# Reading an antibody interface through its substitutions

The starting design is an antibody Fv sitting across a largely helical surface of an alkyl sulfatase dimerisation domain-containing protein from Nitrospirota. All structures and effects described here are computed predictions, plausible but unverified by measurement.

Target: MAPALWGLLLVPLWGKQMETEDNVIDELVREIAGLIHEYPKVLERRAADIHASGKDPELAQTLVKAADTMRDSGNLYLTWARHYASVAAGNTDATSDEDETEDFDV

Starting design: VH: QITLKESGPTLVKPTQTLTLTCSFSGFSLSNLNVAVGWIRQPPGKALEWLALILALNTKSHTTSLKTRLTISKDTSKNQVVLTMTNMDPVDTATYYCARLFRPPGASPPAFDIWGQGTTVTVSS VL: ELVLTQPPSVSAAPGQKVTISCSGSSSNPVSFYVSWYQQLPGTAPKLLIYDDNKRPSGIPDRFSGSKSGTSATLGITGLQTGDEADYYCGTDDVLDNRYVFGGGTELTVL

Folding the sequences together gives this model.
């Protein structure tokens, strides 16, 4: 499971899979989504280990806050990645009212 | 005050296309942390998620109905539209629209605000 | 594909505690996070718990959530007859960009 991105990139694709960029893009977005979901959990586990040790409680607190930040940043990245995967596949609804770019509003 | 309300026909005939509109206020689909989804519930049965649309026009549909469902939005009118083709009596259900919202720092979004639902009967 | 399984029904007397389980049936490396929804008879669902254990404003603390591995639990203490409802767990399937509901649990207060 962990090396799925490398396995996907190294494995020859037969038939029309090699001919469509949206299959590659979709698979990559799925792998990225998994990593974005898991990375904040790793930070939280590390923070919990440091907390349990009694060693450097400020670092443990920093890693908890880092996990929250990485969730927000990762979800924003994933939102754009999914958007452009859809555009690359030609599935954009041309009749939708859409504002492509706005100032960050968090 | 955040509200959503479903509108559309309450009776359709088999094979017809159902078009439902979700009109909402108090939030905008230009917000990247917000989406609108459709969920249905046949009488006496479980909730079934149907489709989702995000600010960047990213869409997803339940796999079993993907070829029958279309979801679209009009951000300036605060509306989301669901279209479902080839209606069948088994599609008789209450249809809800709901806001999917991801609070800062939270991992999953959740459907935090729901419309009251509209009951659609499919019969000859 | 992630499937959420709930018991079809649970019951308990007024004033008691009840728990409702929600189990993920797919063994995948990406953990899920669970939200809980209450549907009172004849009404739309309402969000009770999000992010496994957090309560939206206005939800009393006798409603609680917890998760261990691929199993999540909704706890309700001090049961009231007004708690008779259907309860659904739900989660965002991050790998496939979908939402998934459990089959629902009917709570009866006897």

HC and LC mark the binder's heavy and light chains. Numbering runs sequentially along each chain and follows no antibody scheme.

In CDR-H2, HC Leu56 rests against target Thr79, Trp80 and His83, while HC Lys59 pairs with target Asp93. CDR-H3 meets target Arg71, Asp72 and Asn75. CDR-L1 covers target His37, Glu38 and Lys41, and CDR-L3 reaches target Arg30, His37 and Arg82. Each candidate is compared with the working design, meaning the best one so far.

## 1. HC p.Pro108Val

Quick pass on HC p.Pro108Val: it seems to help predicted binding. The CDR-H3 proline makes no lasting target contact, and valine only grazes target His37. Elsewhere, HC Leu32 gains packing against target Trp80, while LC Ser31 loses its backbone hydrogen bond to target His37. Removing proline's backbone constraint may let the loop settle differently. Valine joins the working design.

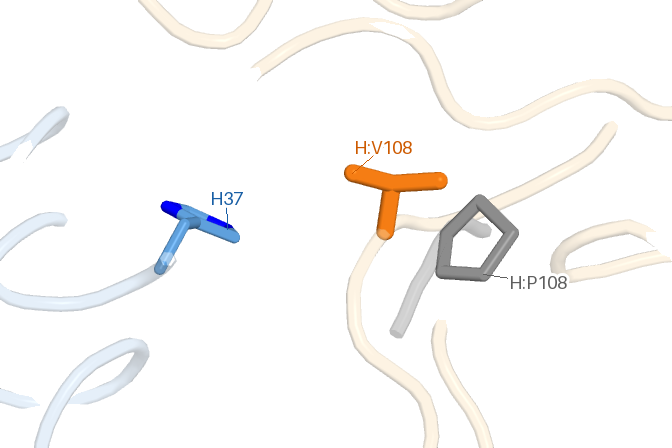
HC p.Pro108Val near target His37, with the old side chain gray, the new one orange and the target blue. Only one of the repeated predictions is pictured each time, with dashes for its possible hydrogen bonds; the text counts only contacts that most of the models share.

## 2. LC p.Leu95Gln

According to the prediction, the LC p.Leu95Gln variant binds worse than the working design. Glutamine keeps leucine's contact with target Arg30 and adds target Gly34, but HC Leu32 comes off target Trp80 and LC Val94 off target His37. That lost packing may outweigh the local gain, and leucine stays.

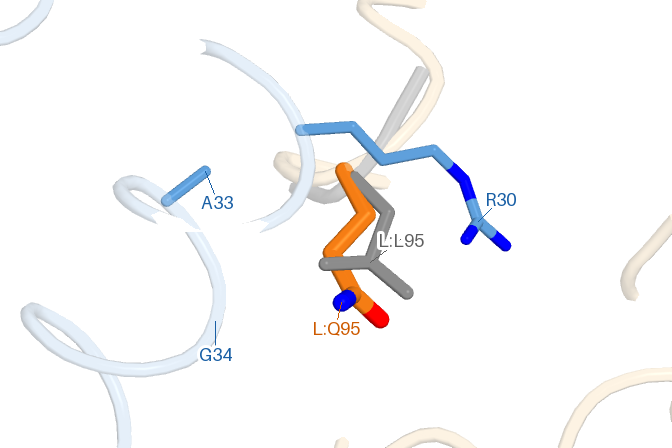
LC p.Leu95Gln with target Arg30, Ala33 and Gly34.

## 3. HC p.Lys59His

Under HC p.Lys59His, modelled binding is far worse. In the working design, this lysine hydrogen-bonds to target Ser96. The variant cannot be placed reliably, so its contacts are unknown. Histidine is shorter and mostly uncharged, which plausibly suits this acidic stretch of the target poorly. Lysine stays.

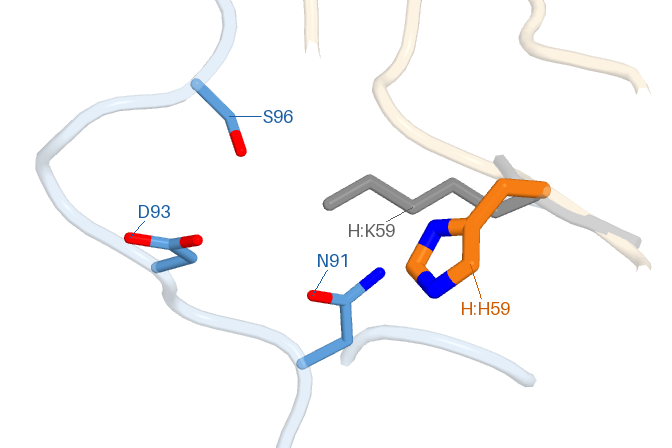
HC p.Lys59His laid onto the earlier pose, with target Asn91, Asp93 and Ser96.

## 4. HC p.Leu56Glu

A quick pass on HC p.Leu56Glu suggests it hurts predicted binding. Leucine lies against target Thr79, Trp80 and His83, with a backbone hydrogen bond to that histidine. Glutamate gives no dependable pose, perhaps because burying a carboxylate against this largely aromatic patch is costly. Leucine is retained.

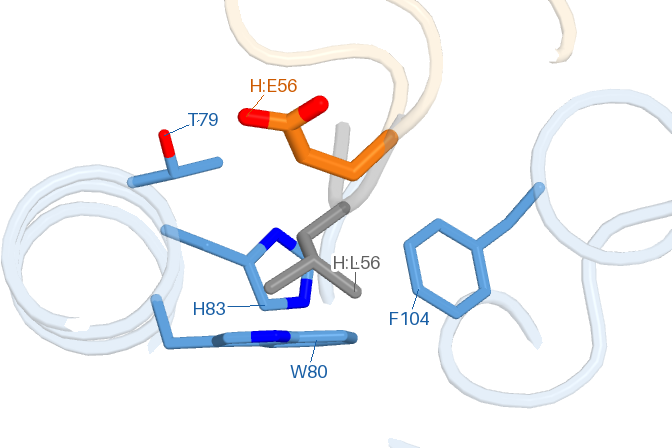
HC p.Leu56Glu with target Thr79, Trp80, His83 and Phe104.

## 5. HC p.Leu56Gly + LC p.Tyr33Leu

The HC p.Leu56Gly + LC p.Tyr33Leu variant is predicted to bind far worse than the working design. Glycine removes the side chain covering the target Trp80 patch, while leucine replaces the ring lying against target His37 and Lys41. The resulting pose is uncertain, and this candidate cannot divide the blame between the substitutions. Neither is kept.

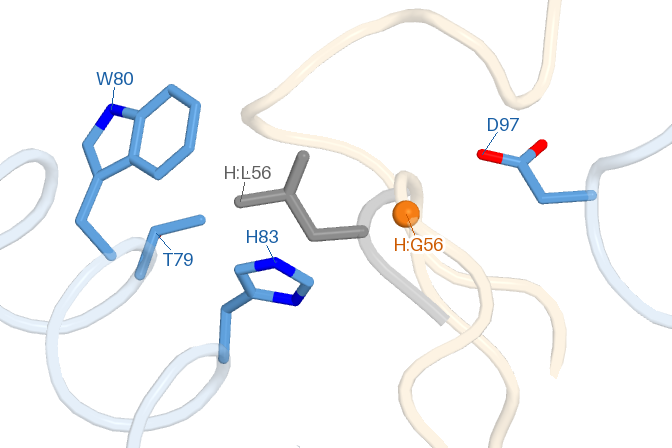
HC p.Leu56Gly laid onto the earlier pose, with target Thr79, Trp80 and His83.

## 6. HC p.Pro104Lys + HC p.Gly105Asp

Under HC p.Pro104Lys + HC p.Gly105Asp, expected binding is much worse. The proline brushes target Asp72, and the glycine backbone hydrogen-bonds to it. No trustworthy arrangement emerges for the variant. Replacing proline and glycine could reshape the CDR-H3 tip, and the new aspartate could repel target Asp72, but neither effect is isolated. Both substitutions are dropped.

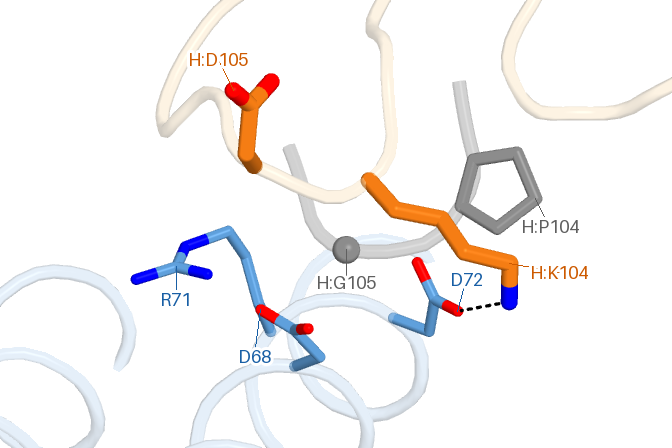
HC p.Pro104Lys + HC p.Gly105Asp with target Asp68, Arg71 and Asp72.

## 7. LC p.Tyr33Leu

Quick pass on LC p.Tyr33Leu alone: it seems to hurt predicted binding badly. Tyrosine's packing against target His37 and Lys41 gives way to an unresolved pose. Leucine offers neither an aromatic face nor a polar group to these residues, which may explain the loss. This substitution alone could account for candidate 5, leaving the cost of HC Gly56 unknown. Tyrosine stays.

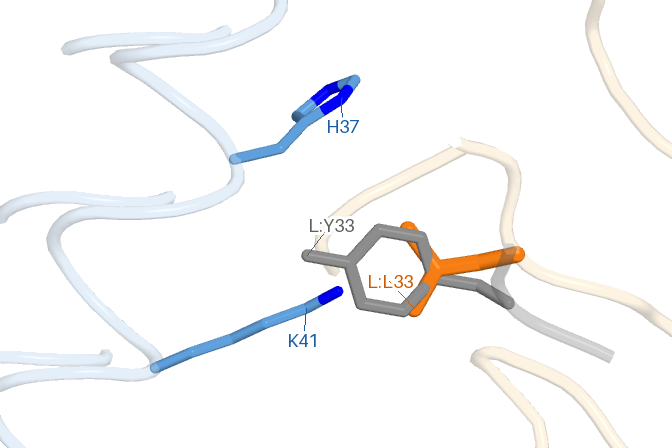
LC p.Tyr33Leu with target His37 and Lys41.

## 8. HC p.Arg102Tyr

According to the prediction, HC p.Arg102Tyr binds worse than the working design. Arginine forms a salt bridge with target Asp72 and leans on target Asn75. Tyrosine's placement is unclear, but a neutral ring cannot reproduce the charge pairing, a likely reason for the decline. Arginine remains.

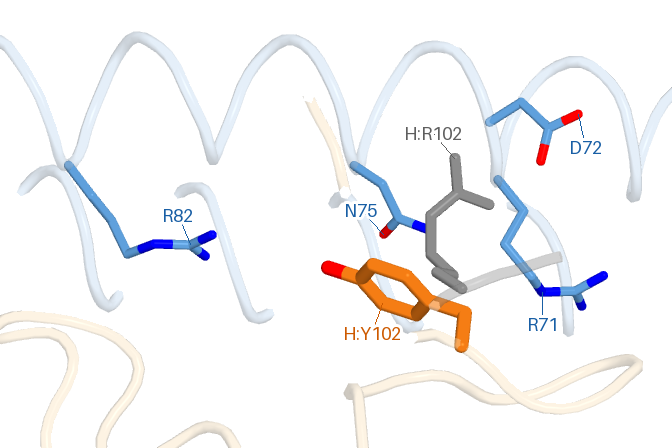
HC p.Arg102Tyr with target Arg71, Asp72, Asn75 and Arg82.

## 9. HC p.Ser107Asn + LC p.Leu95Asp

Under HC p.Ser107Asn + LC p.Leu95Asp, computed binding is far worse. Serine hydrogen-bonds to target Arg71 and, through its backbone, to target His37 and Asn75. Leucine rests on target Arg30. With no reliable pose for the pair, disturbed hydrogen bonding and lost packing are both only possibilities. Neither substitution carries forward.

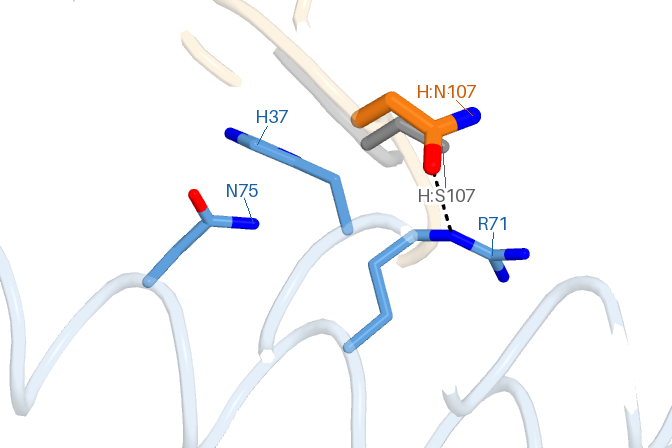
HC p.Ser107Asn with target His37, Arg71 and Asn75.

## 10. LC p.Val30Trp + LC p.Tyr33Asp

Quick pass on LC p.Val30Trp + LC p.Tyr33Asp: the pair seems to help predicted binding. Valine touches target Glu38, whereas tryptophan finds no steady partner here. Aspartate trades tyrosine's packing for a salt bridge with target Lys41. HC Ser107 loses its hydrogen bond to target Arg71 and gains one to target His37, and LC Ser31 regains its backbone bond to that histidine.

Charge pairing could explain why aspartate is accommodated where leucine is not, though neither substitution can take sole credit. Both enter the working design.

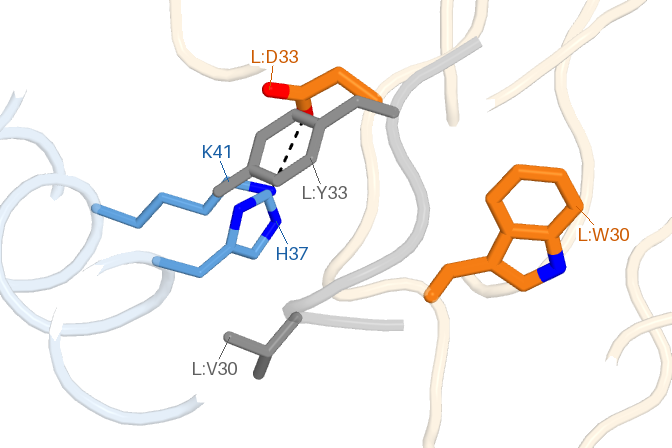
LC p.Val30Trp + LC p.Tyr33Asp with target His37 and Lys41, the old binder laid onto the new pose.

## 11. LC p.Leu95Asp

The prediction has LC p.Leu95Asp binding worse than the working design. Leucine now skims target Arg30, Ala33, Gly34 and Arg82. Aspartate only skims the arginines and forms no salt bridge. Meanwhile, LC Asp96 loses its bridge to target Arg30, and HC Ser107 its hydrogen bond to target His37. Together with the glutamine result, this suggests a preference for a nonpolar side chain despite the nearby positive charges. Leucine stays.

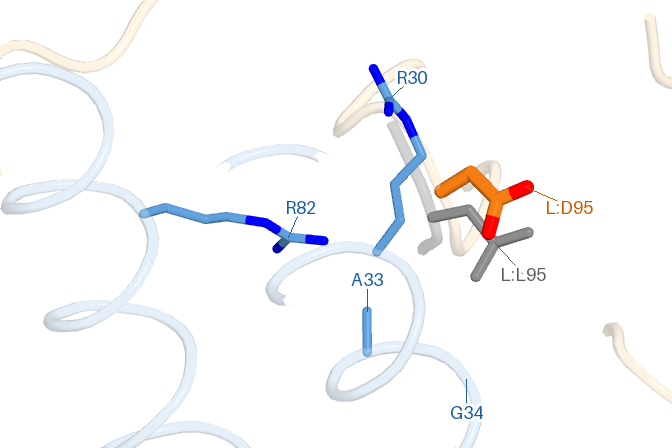
LC p.Leu95Asp with target Arg30, Ala33, Gly34 and Arg82.

## 12. HC p.Ser107Phe

Under HC p.Ser107Phe, modelled binding is worse. Serine hydrogen-bonds to target His37 and touches target Arg71. Phenylalanine spreads over target His37, Lys41, Glu44 and Arg71 but gives up that bond. HC Gly105 adds a backbone bond to target Arg71, and LC Trp30 reaches target Leu35. Covering charged groups with a nonpolar ring may cost more than these contacts return, and serine is kept.

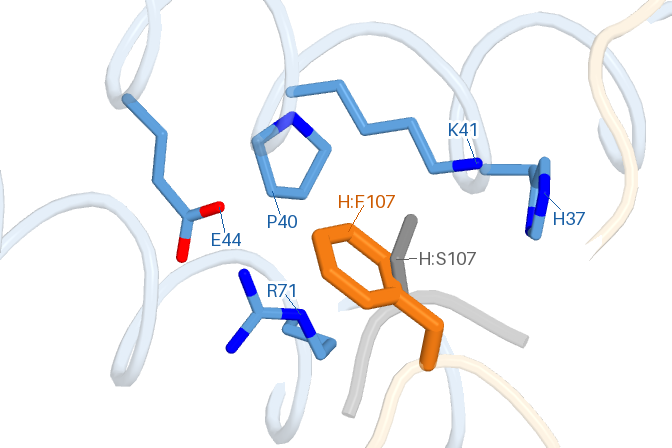
HC p.Ser107Phe with target His37, Lys41, Glu44 and Arg71.

## 13. LC p.Arg98Leu

Quick pass on LC p.Arg98Leu: it seems binding-neutral in the prediction. Neither side chain consistently reaches the target. HC Asn57, Lys59 and Ser72 pick up contacts with target Asp99, but these bring no clear benefit. The working design keeps arginine.

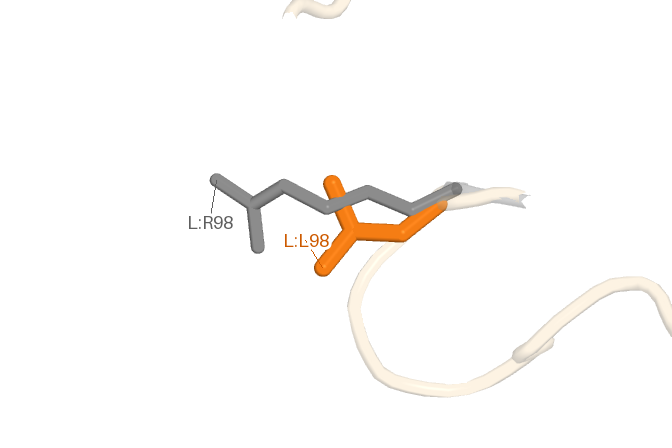
LC p.Arg98Leu, with no target residue close enough to draw.

## 14. LC p.Asp96Glu

According to the prediction, LC p.Asp96Glu binds about as well as the working design. The pose shifts, yet either acid forms the salt bridge with target Arg30. Charge appears to matter more than length here. Aspartate is retained.

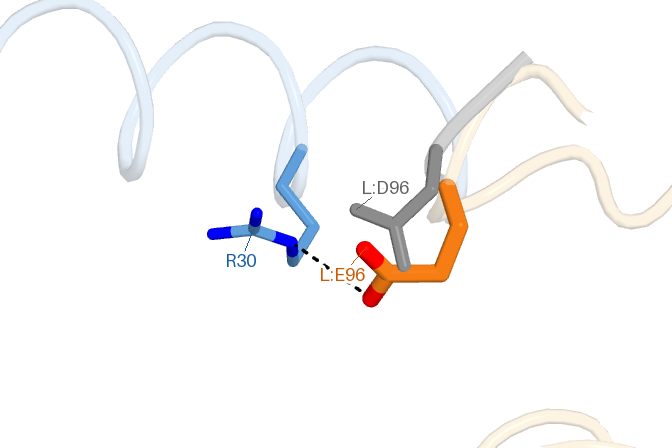
LC p.Asp96Glu with target Arg30.

## 15. HC p.Leu54Asp

Under HC p.Leu54Asp, predicted binding is better. This CDR-H2 leucine has no persistent target contact, and aspartate only just reaches target Thr79 as the binder repositions. So faint a contact does not explain the gain. Aspartate joins the working design.

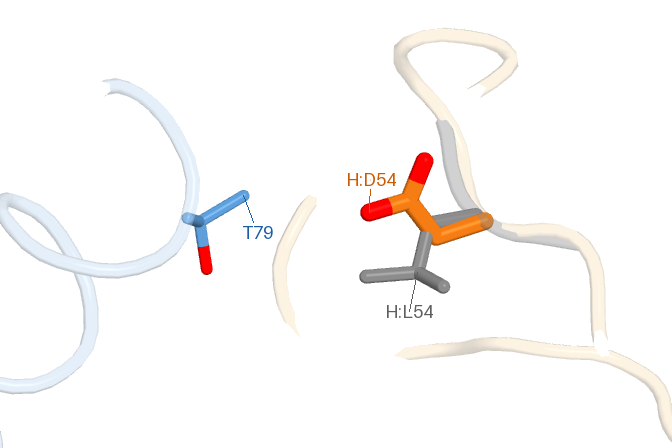
HC p.Leu54Asp with target Thr79.

## 16. HC p.Leu32Arg + LC p.Val94Asp

Quick pass on HC p.Leu32Arg + LC p.Val94Asp: the pair seems to hurt modelled binding severely. Leucine packs against target Leu76 and Trp80, a patch that arginine merely brushes. Valine contacts target His37 and makes a backbone hydrogen bond to target Arg82, whereas aspartate only grazes target Ala33.

The pose moves, and although the HC gains hydrogen bonds elsewhere, HC Ser107 loses its bond to target His37 and CDR-L1 loses contacts with target Glu38. Placing charges at packing positions is the likely problem, with each one's share unknown. Both are dropped.

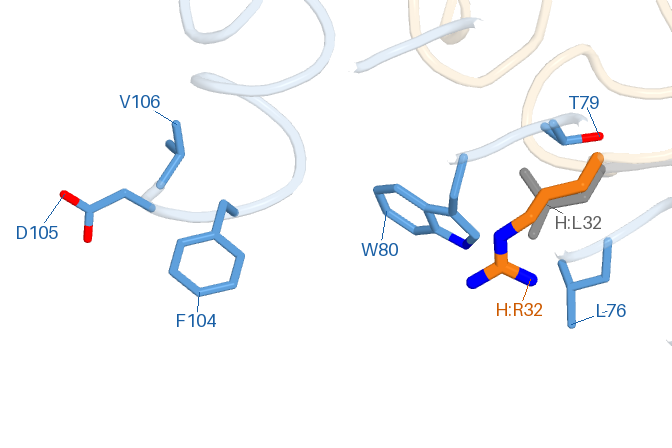
HC p.Leu32Arg with target Leu76, Thr79 and Trp80.

## 17. LC p.Ser31Thr

The LC p.Ser31Thr variant is predicted to bind much like the working design. Both residues make backbone hydrogen bonds to target His37 and Glu38 and side-chain bonds to target Glu38 and Lys41. Threonine preserves the hydroxyl, and its extra methyl seems tolerated. Serine stays.

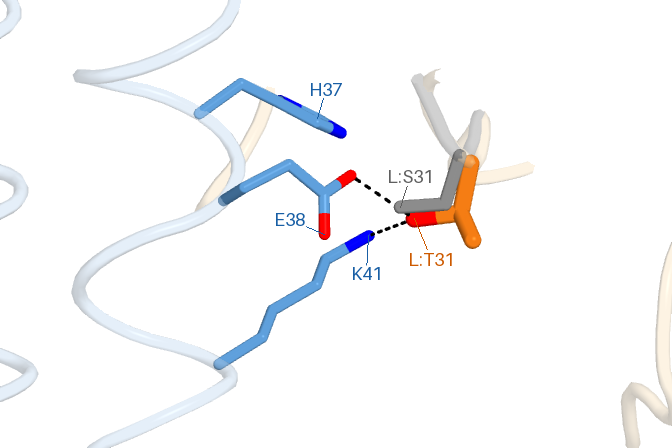
LC p.Ser31Thr with target His37, Glu38 and Lys41.

## The resulting design and what the target wants

The overall best is candidate 15, carrying HC p.Leu54Asp + HC p.Pro108Val + LC p.Val30Trp + LC p.Tyr33Asp. It is predicted to bind far better than the start, and its interface is modelled with confidence.

Final design: VH: QITLKESGPTLVKPTQTLTLTCSFSGFSLSNLNVAVGWIRQPPGKALEWLALIDALNTKSHTTSLKTRLTISKDTSKNQVVLTMTNMDPVDTATYYCARLFRPPGASVPAFDIWGQGTTVTVSS VL: ELVLTQPPSVSAAPGQKVTISCSGSSSNPWSFDVSWYQQLPGTAPKLLIYDDNKRPSGIPDRFSGSKSGTSATLGITGLQTGDEADYYCGTDDVLDNRYVFGGGTELTVL

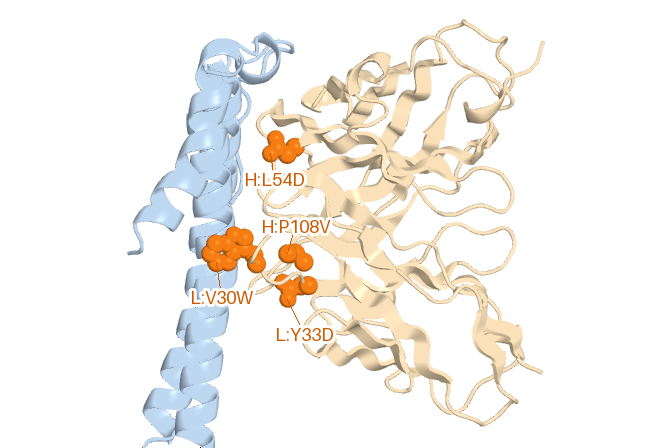
The whole final complex, with the target pale blue, the binder pale orange and side chains that differ from the start as orange spheres.

The predictions favor nonpolar packing from HC Leu32 and Leu56 around target Trp80, and from LC Val94 and Leu95 against target His37 and Arg30. In the final pose, LC Trp30 also lies across target Gly34, Leu35 and Glu38, though its separate contribution is untested.

They also favor matched charges. HC Lys59 and the framework residue HC Lys73 pair with target Asp93 and Glu100, LC Asp33 meets target Lys41, and either acid at LC 96 serves target Arg30. Arginine is preferred to tyrosine at HC 102, beside target Asp72 and Asn75. Small hydroxyl side chains suit HC 107 and LC 31, around target His37, Glu38 and Lys41, while HC Gly105 offers its backbone to target Asp72. HC Val108 and Asp54 appear to help indirectly.

The predictions argue against polar or charged replacements for the aliphatic packing residues, leucine at LC 33, histidine at HC 59, a bulky ring at HC 107, and a charged pair in place of the CDR-H3 proline and glycine. Extra contacts alone are a poor guide, especially when they displace existing hydrogen bonds or packing.